# Editing a minibinder against a bacterial transglutaminase domain-containing protein

The surface covered by this 76-residue minibinder was built largely from loops, with a helical stretch along one side. It belonged to a bacterial transglutaminase domain-containing protein and mixed aromatic side chains with polar and acidic ones. All structures and binding outcomes here were computed, and none came from an experiment.

Target sequence: MPKENYRNPAEYYASHSLITDPKEYRHLLADIPSSVSEMVEILQGLFLHIFWAERYGVTPTPQQREHVQARSVRNILEAIDNIDPAPLTEPRPLEKRFFGNCRDHSVLLCAMLRAQGIPARVRCGFATYFIPNHFEDHWICEYWDGQSDRWILVDPQLDTLQKQVLGISFDTLDMPQGQFITGAEAWKLARSGQEDPEKFGIFDMKGLWFIRGNLIRDLASLNKVELLPWDIWGLIEGQERELTEEDYTLLDEVAELIIGHDPKLYEVYQENPALKVPDVITSWTDNGPKPVTLE

Starting binder: MITEEQYEKLLALVIKYLEEHGGSPDFIDAVMDLFEEAFKNGSSAKEARRPLSRLLYRNGFYYSDDFFDALDEILS

Structure prediction before any mutation:
């Protein structure tokens, strides 16, 4: 199949995925400036972070809590437009925003960047800045800066209030190394004994099984399949799953390929059903896991 | 194994929390079913906690320190 684009990462990540494709809502992205700082400011006027809402004085309604179930950017844009049809550049009142999580912020920023031909990708991993001595489950966006010839990490959810509450002094639009730990980095730290795997997760969902999930989700995102945090496939499945020695060897290899930016990571993803996102995934619902057909 | 008294206190705490924070009746029913199943199966409150956290995470519910303190009190 046509994998020729991944030989040129700048070209590969400058086009939409199934998930980031705005489809019939692409006109909403047309007037957004190409400056990343302006994109983030615009995005922050469209979203209210679902976990932070009450700190802004808003208790989410049941309908607003359903916003995080939108998987595709097309559906996120549809929801934003249905709530308030003003141009995306116009900030919404708090109660008229999309109530999203970290993944939603990151995937919309990624779509905004790709719409401008700026190479961008969503990363799944862990952040150090929410809870001391803890690596909290987190998603961010990174983009290719042609002037400095590097990937720049951006946490688009960190607005003025969150920065103040968290005591953040670093640049959230060009994050210094170590603030965000990819799933691959977390896997390597845990497997080598350099970090306690129980420090990685969210709430009481933590440990090597959780790191495994974020490693595989990050690999899928690098292959331009940017799913929800409760979407499950392959070796993600099974908190109490007993991994074989071959499973550990595969996951250790995946982690090294990602850390090393080795293009073999694309081949390993495509060739391994244990890693590759299938046409039908499992997604957790209020009533347990259910099959979901992508597209 | 949680006692009937602990079960009733956990239900009351969780339902009050969800009603105060915008939980739908259908979602509240799902949480009630979770605890009913855990009680019938003789699960500990700790064994029920992770499925609850998964539901809360998926639905974007905020935890408060008072909620966790109350939960720990019931489990003690």
């Amino acid at each position: 199949m046509p994998k020729e684009n991944y030989r040129n990462p700048a070209e590969y990540y400058a086009s939409h995925s199934l998930i980031t494709d705005p489809k019939e809502y692409r006109h909403l992205l047309a007037d957004i400036p190409s400056s990343v700082s302006e994109m983030v400011e615009i995005l922050q006027g469209l979203f209210l972070h679902i976990f932070w809402a009450e700190r802004y004085g808003v208790t989410p309604t049941p309908q607003q809590r359903e916003h995080v179930q939108a998987r595709s950017v097309r559906n996120i844009l549809e929801a934003i437009d249905n709530i308030d049809p003003a141009p995306l550049t116009e900030p919404r009142p708090l109660e008229k925003r999309f109530f999203g999580n970290c993944r939603d912020h990151s995937v919309l920023l990624c779509a905004m960047l790709r719409a401008q031909g700026i190479p961008a990708r969503v990363r799944c991993g862990f952040a150090t800045y929410f809870i001391p001595n803890h690596f909290e489950d987190h998603w961010i966006c990174e983009y290719w800066d042609g002037q400095s010839d590097r990937w720049i990490l951006v946490d688009p959810q960190l607005d003025t209030l969150q920065k103040q509450v968290l005591g953040i002094s670093f640049d959230t639009l060009d994050m210094p190394q170590g603030q965000f730990i990819t799933g691959a980095e977390a896997w390597k730290l845990a497997r080598s004994g350099q970090e306690d795997p129980e420090k990685f997760g969210i709430f009481d969902m933590k440990g090597l099984w959780f790191i495994r999930g974020n490693l595989i989700r990050d690999l899928a995102s690098l292959n331009k399949v940017e799913l929800l945090p409760w979407d499950i496939w392959g070796l993600i499945e099974g908190q109490e799953r007993e991994l074989t020695e071959e499973d550990y060897t595969l996951l250790d290899e995946v982690a090294e390929l990602i850390i090393g930016h080795d293009p073999k990571l694309y081949e390993v993803y495509q060739e391994n059903p244990a890693l590759k996102v299938p046409d039908v995934i499992t997604s957790w619902t209020d009533n347990g896991p259910k099959p979901v057909t992508l597209e | 194994m949680i006692t009937e008294e602990q079960y009733e206190k956990l239900l009351a705490l969780v339902i009050k929390y969800l009603e105060e924070h915008g939980g739908s009746p259908d979602f509240i029913d799902a949480v009630m079913d979770l605890f009913e199943e855990a009680f019938k199966n003789g699960s500990s409150a700790k064994e029920a906690r992770r499925p609850l956290s998964r539901l809360l995470y998926r639905n974007g519910f905020y935890y408060s320190d008072d909620f966790f303190d109350a939960l720990d009190e019931i489990l003690s």

The binder made most of its contacts through helix 3 and the following loop. Its Tyr57 lay among target Phe51, Ile202, Phe203, Met205 and Pro229, while its Arg58 reached across target Trp230 and Trp284. Each design was compared with the best so far, called the reference, initially the starting binder.

## Phe27 to Trp and Tyr57 to Leu

Phe27 to Trp with Tyr57 to Leu greatly weakened predicted binding, and the binder could not be placed reliably. Phe27, in helix 2, had touched target Asp286, and Tyr57 had hydrogen-bonded to target Asp137. Leucine may have filled the tyrosine's site poorly, though the bulkier tryptophan could also have contributed.

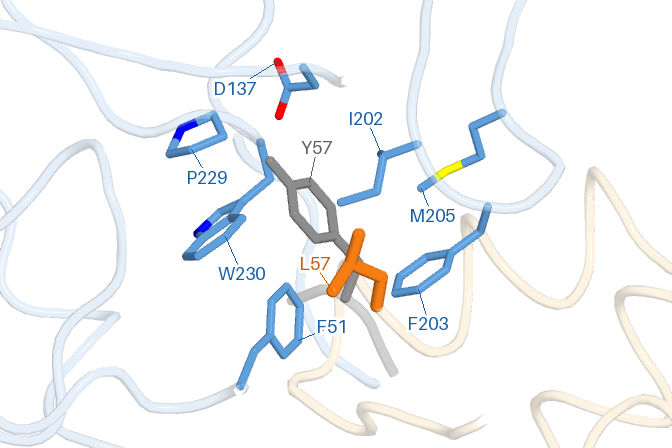
Tyr57 to Leu on the reference pose near target Phe51, Asp137 and Phe203, with the old side chain gray, the new orange and target residues blue. These views use one predicted model apiece and draw its polar contacts as dashes; a bond that most other predictions lack is treated as absent in the text.

## Ser43 to Trp and Glu47 to Arg

The computed consequence of Ser43 to Trp with Glu47 to Arg was a large loss in binding. Neither position, in a loop and helix 3 respectively, held a steady target contact before or after. Elsewhere, binder His21, Ser24 and Phe27 lost interactions with target Glu54, Pro62 and Asp286, suggesting an indirect effect.

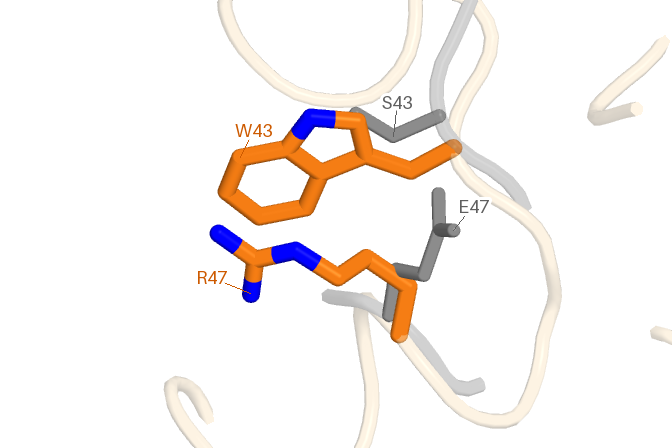
Ser43 to Trp and Glu47 to Arg, with the old binder overlaid on the new pose and no target residue near enough to draw.

## Arg58 to Glu and Tyr63 to Phe

With Arg58 to Glu and Tyr63 to Phe, predicted affinity came out far behind the reference, and no dependable complex emerged. Arg58 had formed a salt bridge with target Asp286, so glutamate was plausibly repelled. The loop edit, beside target Phe203, was chemically milder but was not tested alone.

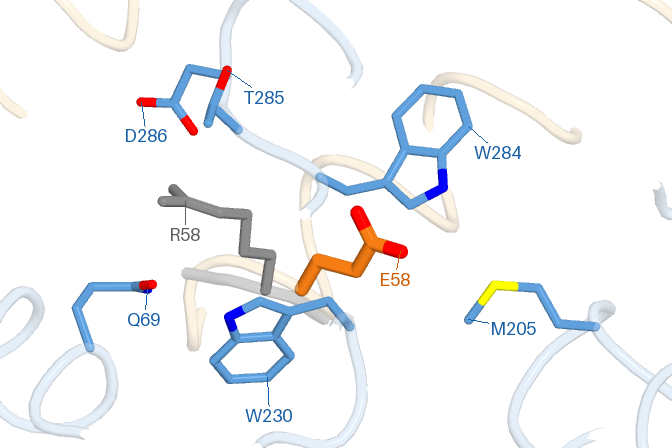
Arg58 to Glu on the reference pose, beside target Trp230, Trp284 and Asp286.

## Arg50 to Glu and Arg58 to Ser

Arg50 to Glu with Arg58 to Ser kept modelled affinity near baseline, and the reference stood. Serine gave up the salt bridge but still lay against target Trp230 and Trp284. In helix 3, Arg50 had rested on target Gln239; Glu50 hydrogen-bonded to that residue's backbone and touched target Trp209. Either the bridge was dispensable or the new contacts compensated.

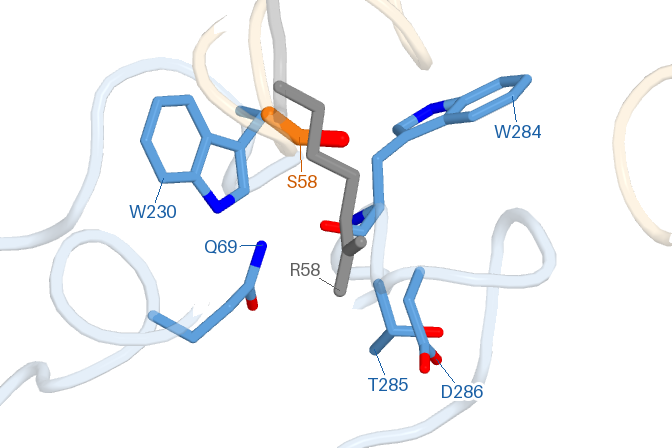
Arg58 to Ser, with target Gln69, Trp230, Trp284 and Asp286.

## Arg49 to Tyr and Arg58 to Glu

Arg49 to Tyr with Arg58 to Glu sharply weakened predicted binding, leaving the binder's placement uncertain. Arg49, in helix 3, had only grazed target Asp204. Glu58 had now fared badly with different partners, which suggested that an acid was unwelcome near target Asp286.

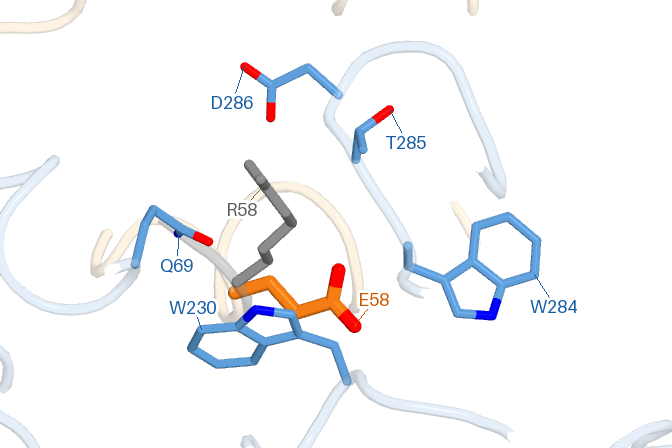
Arg58 to Glu overlaid on the reference pose, near target Gln69, Trp284 and Asp286.

## Ala30 to Glu and Tyr57 to Phe

For Ala30 to Glu with Tyr57 to Phe, the predicted result was a large loss, with no trustworthy binding geometry. Phenylalanine lacked the hydroxyl that had bonded to target Asp137. Ala30, in helix 2, had sat just within reach of target Asp286, so charge repulsion was another possible cause.

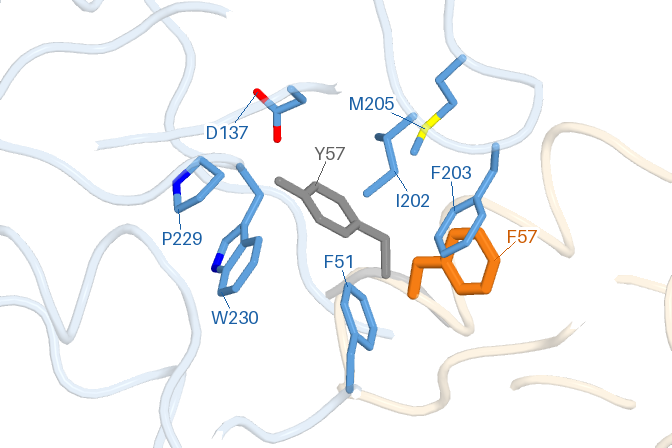
Tyr57 to Phe on the reference pose, among target Phe51, Asp137 and Met205.

## Ser53 to Ala and Tyr62 to Leu

With Ser53 to Ala and Tyr62 to Leu, computed affinity came out about even, and neither edit was kept. Position 53, in helix 3, traded a hydrogen bond to target Asp204 for packing against target Phe203, Asp204 and Met205. In the loop, leucine preserved the tyrosine's contact with target Phe51.

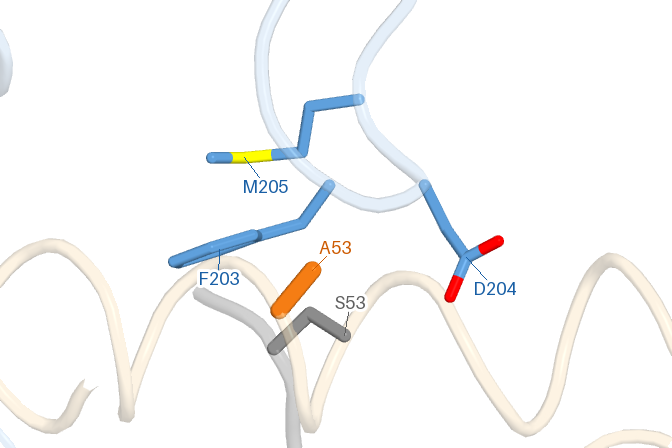
Ser53 to Ala beside target Phe203, Asp204 and Met205.

## Ser53 to Arg and Arg58 to Leu

Ser53 to Arg with Arg58 to Leu lowered predicted affinity far below the reference, and the complex could not be modelled with confidence. Arginine may have been too large for the serine's place beside target Asp204. Alternatively, branched leucine may have fitted badly against the target tryptophans while forfeiting the polar contacts of the Arg58 side chain.

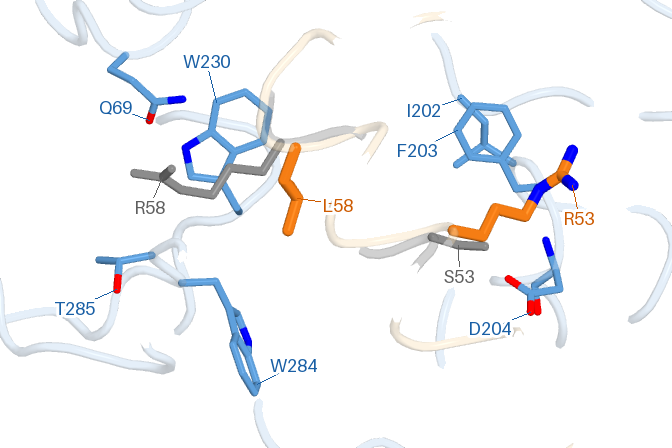
Arg58 to Leu and Ser53 to Arg on the reference pose, with target Asp204, Trp230 and Trp284.

## Arg54 to Met and Gly60 to Tyr

Arg54 to Met with Gly60 to Tyr weakened predicted binding. Methionine kept the helix 3 contact with target Trp284. The loop tyrosine retained glycine's backbone hydrogen bond to target Arg65 and reached target Ile50, Phe51, Val68, Asn101 and Trp230. However, binder Tyr57 lost target Phe51 and binder His21 lost target Glu54, so the added ring may have displaced more useful contacts.

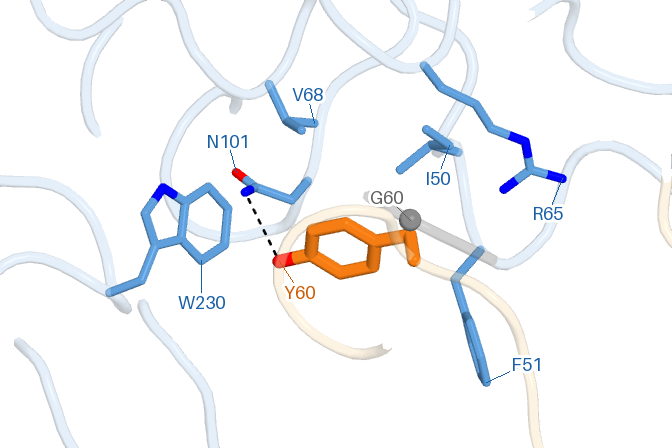
Gly60 to Tyr among target Phe51, Arg65, Asn101 and Trp230.

## Leu52 to Val and Arg58 to Ala

Leu52 to Val with Arg58 to Ala brought a predicted gain in binding, and this design became the reference. Position 52, in helix 3, had no consistent target contact either way. Alanine shed the salt bridge but kept the backbone hydrogen bond to target Gln69 and the packing against Trp230 and Trp284. Binder Leu55 now met target Trp284, and binder Asn59 bonded to the backbone of target Thr285. The small side chain probably let the helix settle better, although valine may have helped.

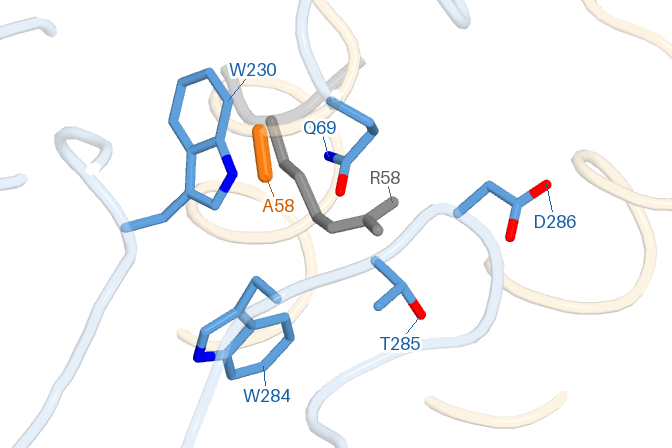
Arg58 to Ala, with target Gln69, Trp230, Trp284 and Thr285.

## Arg54 to Met and Tyr63 to Met

With Arg54 to Met and Tyr63 to Met, modelled affinity came out ahead, and both edits were carried forward. Met54 stayed against target Met205 and Trp284 but left Trp209, while Met63 kept target Phe203 and left Asp204. Binder Arg49 and Phe68 gained packing against target Asp204 and Phe203, respectively. Flexible, nonpolar side chains plausibly suited these hydrophobic neighbours, which also cast suspicion on Tyr60 for the earlier loss alongside Met54.

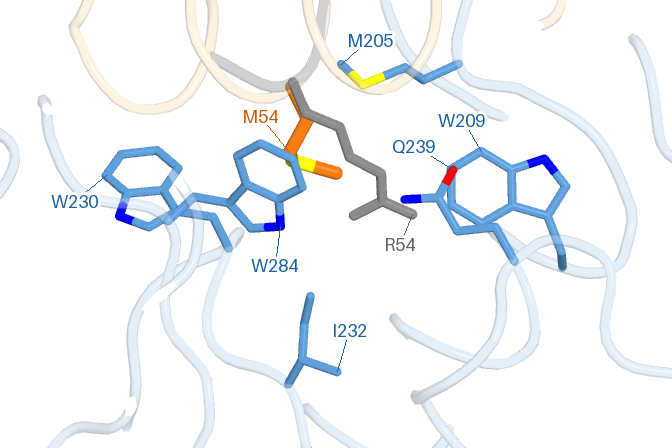
Arg54 to Met near target Met205, Trp209 and Trp284.

## Arg50 to Ser and Ala58 to Arg

Against the new reference, Arg50 to Ser with Ala58 to Arg lowered predicted affinity. Position 50 exchanged a salt bridge with target Glu240 for a hydrogen bond to Gln239. Arg58 recovered its bridge to target Asp286, but binder Asn59 lost its bond to target Thr285. Either edit could have been responsible.

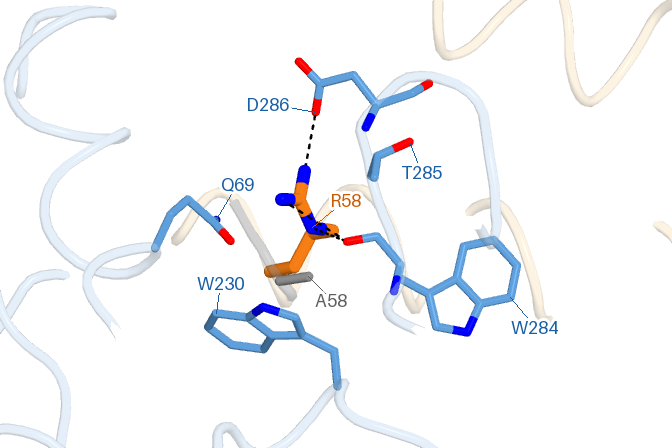
Ala58 to Arg, with target Trp284, Thr285 and Asp286.

## Met54 to Lys and Tyr62 to His

Met54 to Lys with Tyr62 to His left predicted binding essentially unchanged, so the reference stayed. Lysine still lay against target Trp284, presumably through its aliphatic stem, and touched target Trp209 instead of Met205. Histidine maintained the tyrosine's contacts with target Phe51 and Phe203.

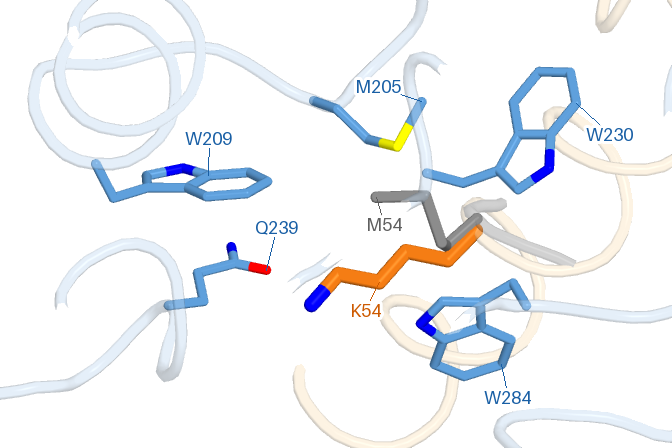
Met54 to Lys near target Met205, Trp209 and Trp284.

## Pro51 to Lys and Met63 to Gln

Pro51 to Lys with Met63 to Gln made little computed difference and was not retained. Lysine took over the proline's helix 3 contact with target Trp284, and glutamine stayed against target Phe203. New packing elsewhere may have offset the lost hydrogen bond between binder Ser53 and target Asp204.

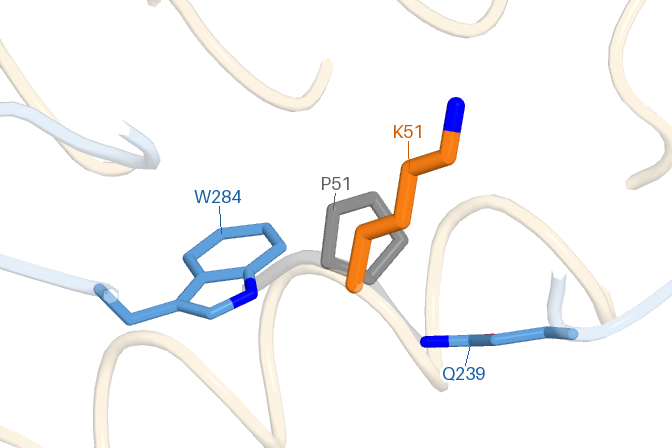
Pro51 to Lys beside target Gln239 and Trp284.

## Ala58 to Pro and Met63 to Gln

With Ala58 to Pro and Met63 to Gln, predicted affinity fell far behind the reference. The contacts at both positions were unchanged and did not explain this. Since Gln63 had just been tolerated, the likelier cause was proline, which lacks the amide hydrogen needed within a helix.

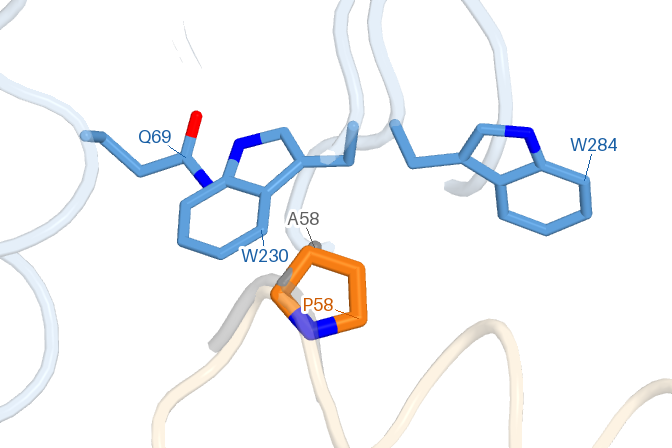
Ala58 to Pro, with target Gln69, Trp230 and Trp284.

## Leu55 to Phe and Tyr57 to Phe

Leu55 to Phe with Tyr57 to Phe held expected affinity near baseline, leaving the reference in place. In helix 3, Phe55 kept target Trp284 and Asp286 and added Gly288. Phe57 preserved the tyrosine's packing without its hydrogen bond to target Asp137. The hydroxyl thus seemed dispensable here, pointing toward Glu30 in the earlier Phe57 design, although the backgrounds differed.

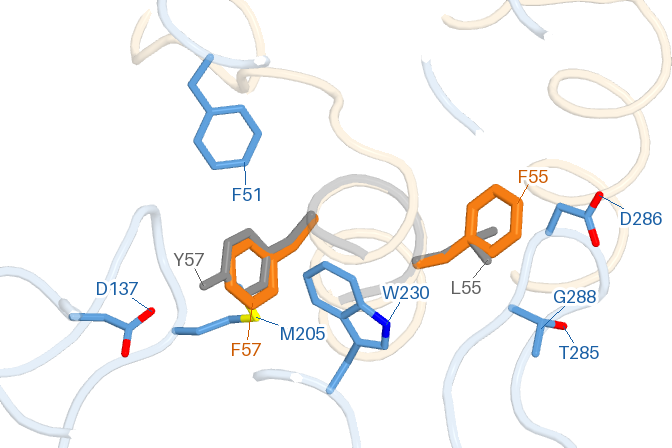
Tyr57 to Phe and Leu55 to Phe, with target Phe51, Asp137, Asp286 and Gly288.

## The resulting binder

The best design by predicted binding carried Leu52 to Val, Arg54 to Met, Arg58 to Ala and Tyr63 to Met, and its interface was modelled with confidence.

Final binder: MITEEQYEKLLALVIKYLEEHGGSPDFIDAVMDLFEEAFKNGSSAKEARRPVSMLLYANGFYMSDDFFDALDEILS

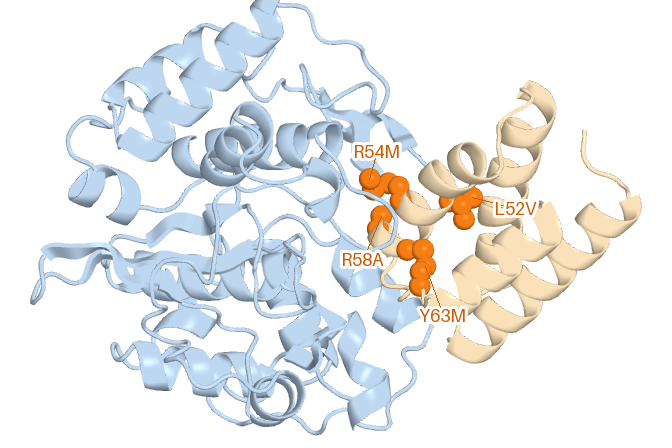
The whole final complex, with the target pale blue, the binder pale orange and side chains changed from the start as orange spheres.

## What this target wanted

The predictions favored an interface carried by binder helix 3 and the following loop. They supported an aromatic ring at binder position 57, among target Phe51, Phe203 and Met205, and a small residue at 58, preferably alanine, against target Trp230 and Trp284. Methionines at binder positions 54 and 63 were favored as a pair, though lysine and glutamine, respectively, were tolerated. Position 53 accepted serine or alanine, and 62 accepted several side chains that reached target Phe51. The best model also kept binder Arg49 and Arg50 paired with target Asp204 and Glu240.

The predictions argued against glutamate, leucine or proline at binder position 58, leucine at 57, arginine at 53, tyrosine at 60 and an acid at 30. Even away from the interface, Trp43 with Arg47 was costly. Because edits always came in pairs, each single-position preference remained an inference.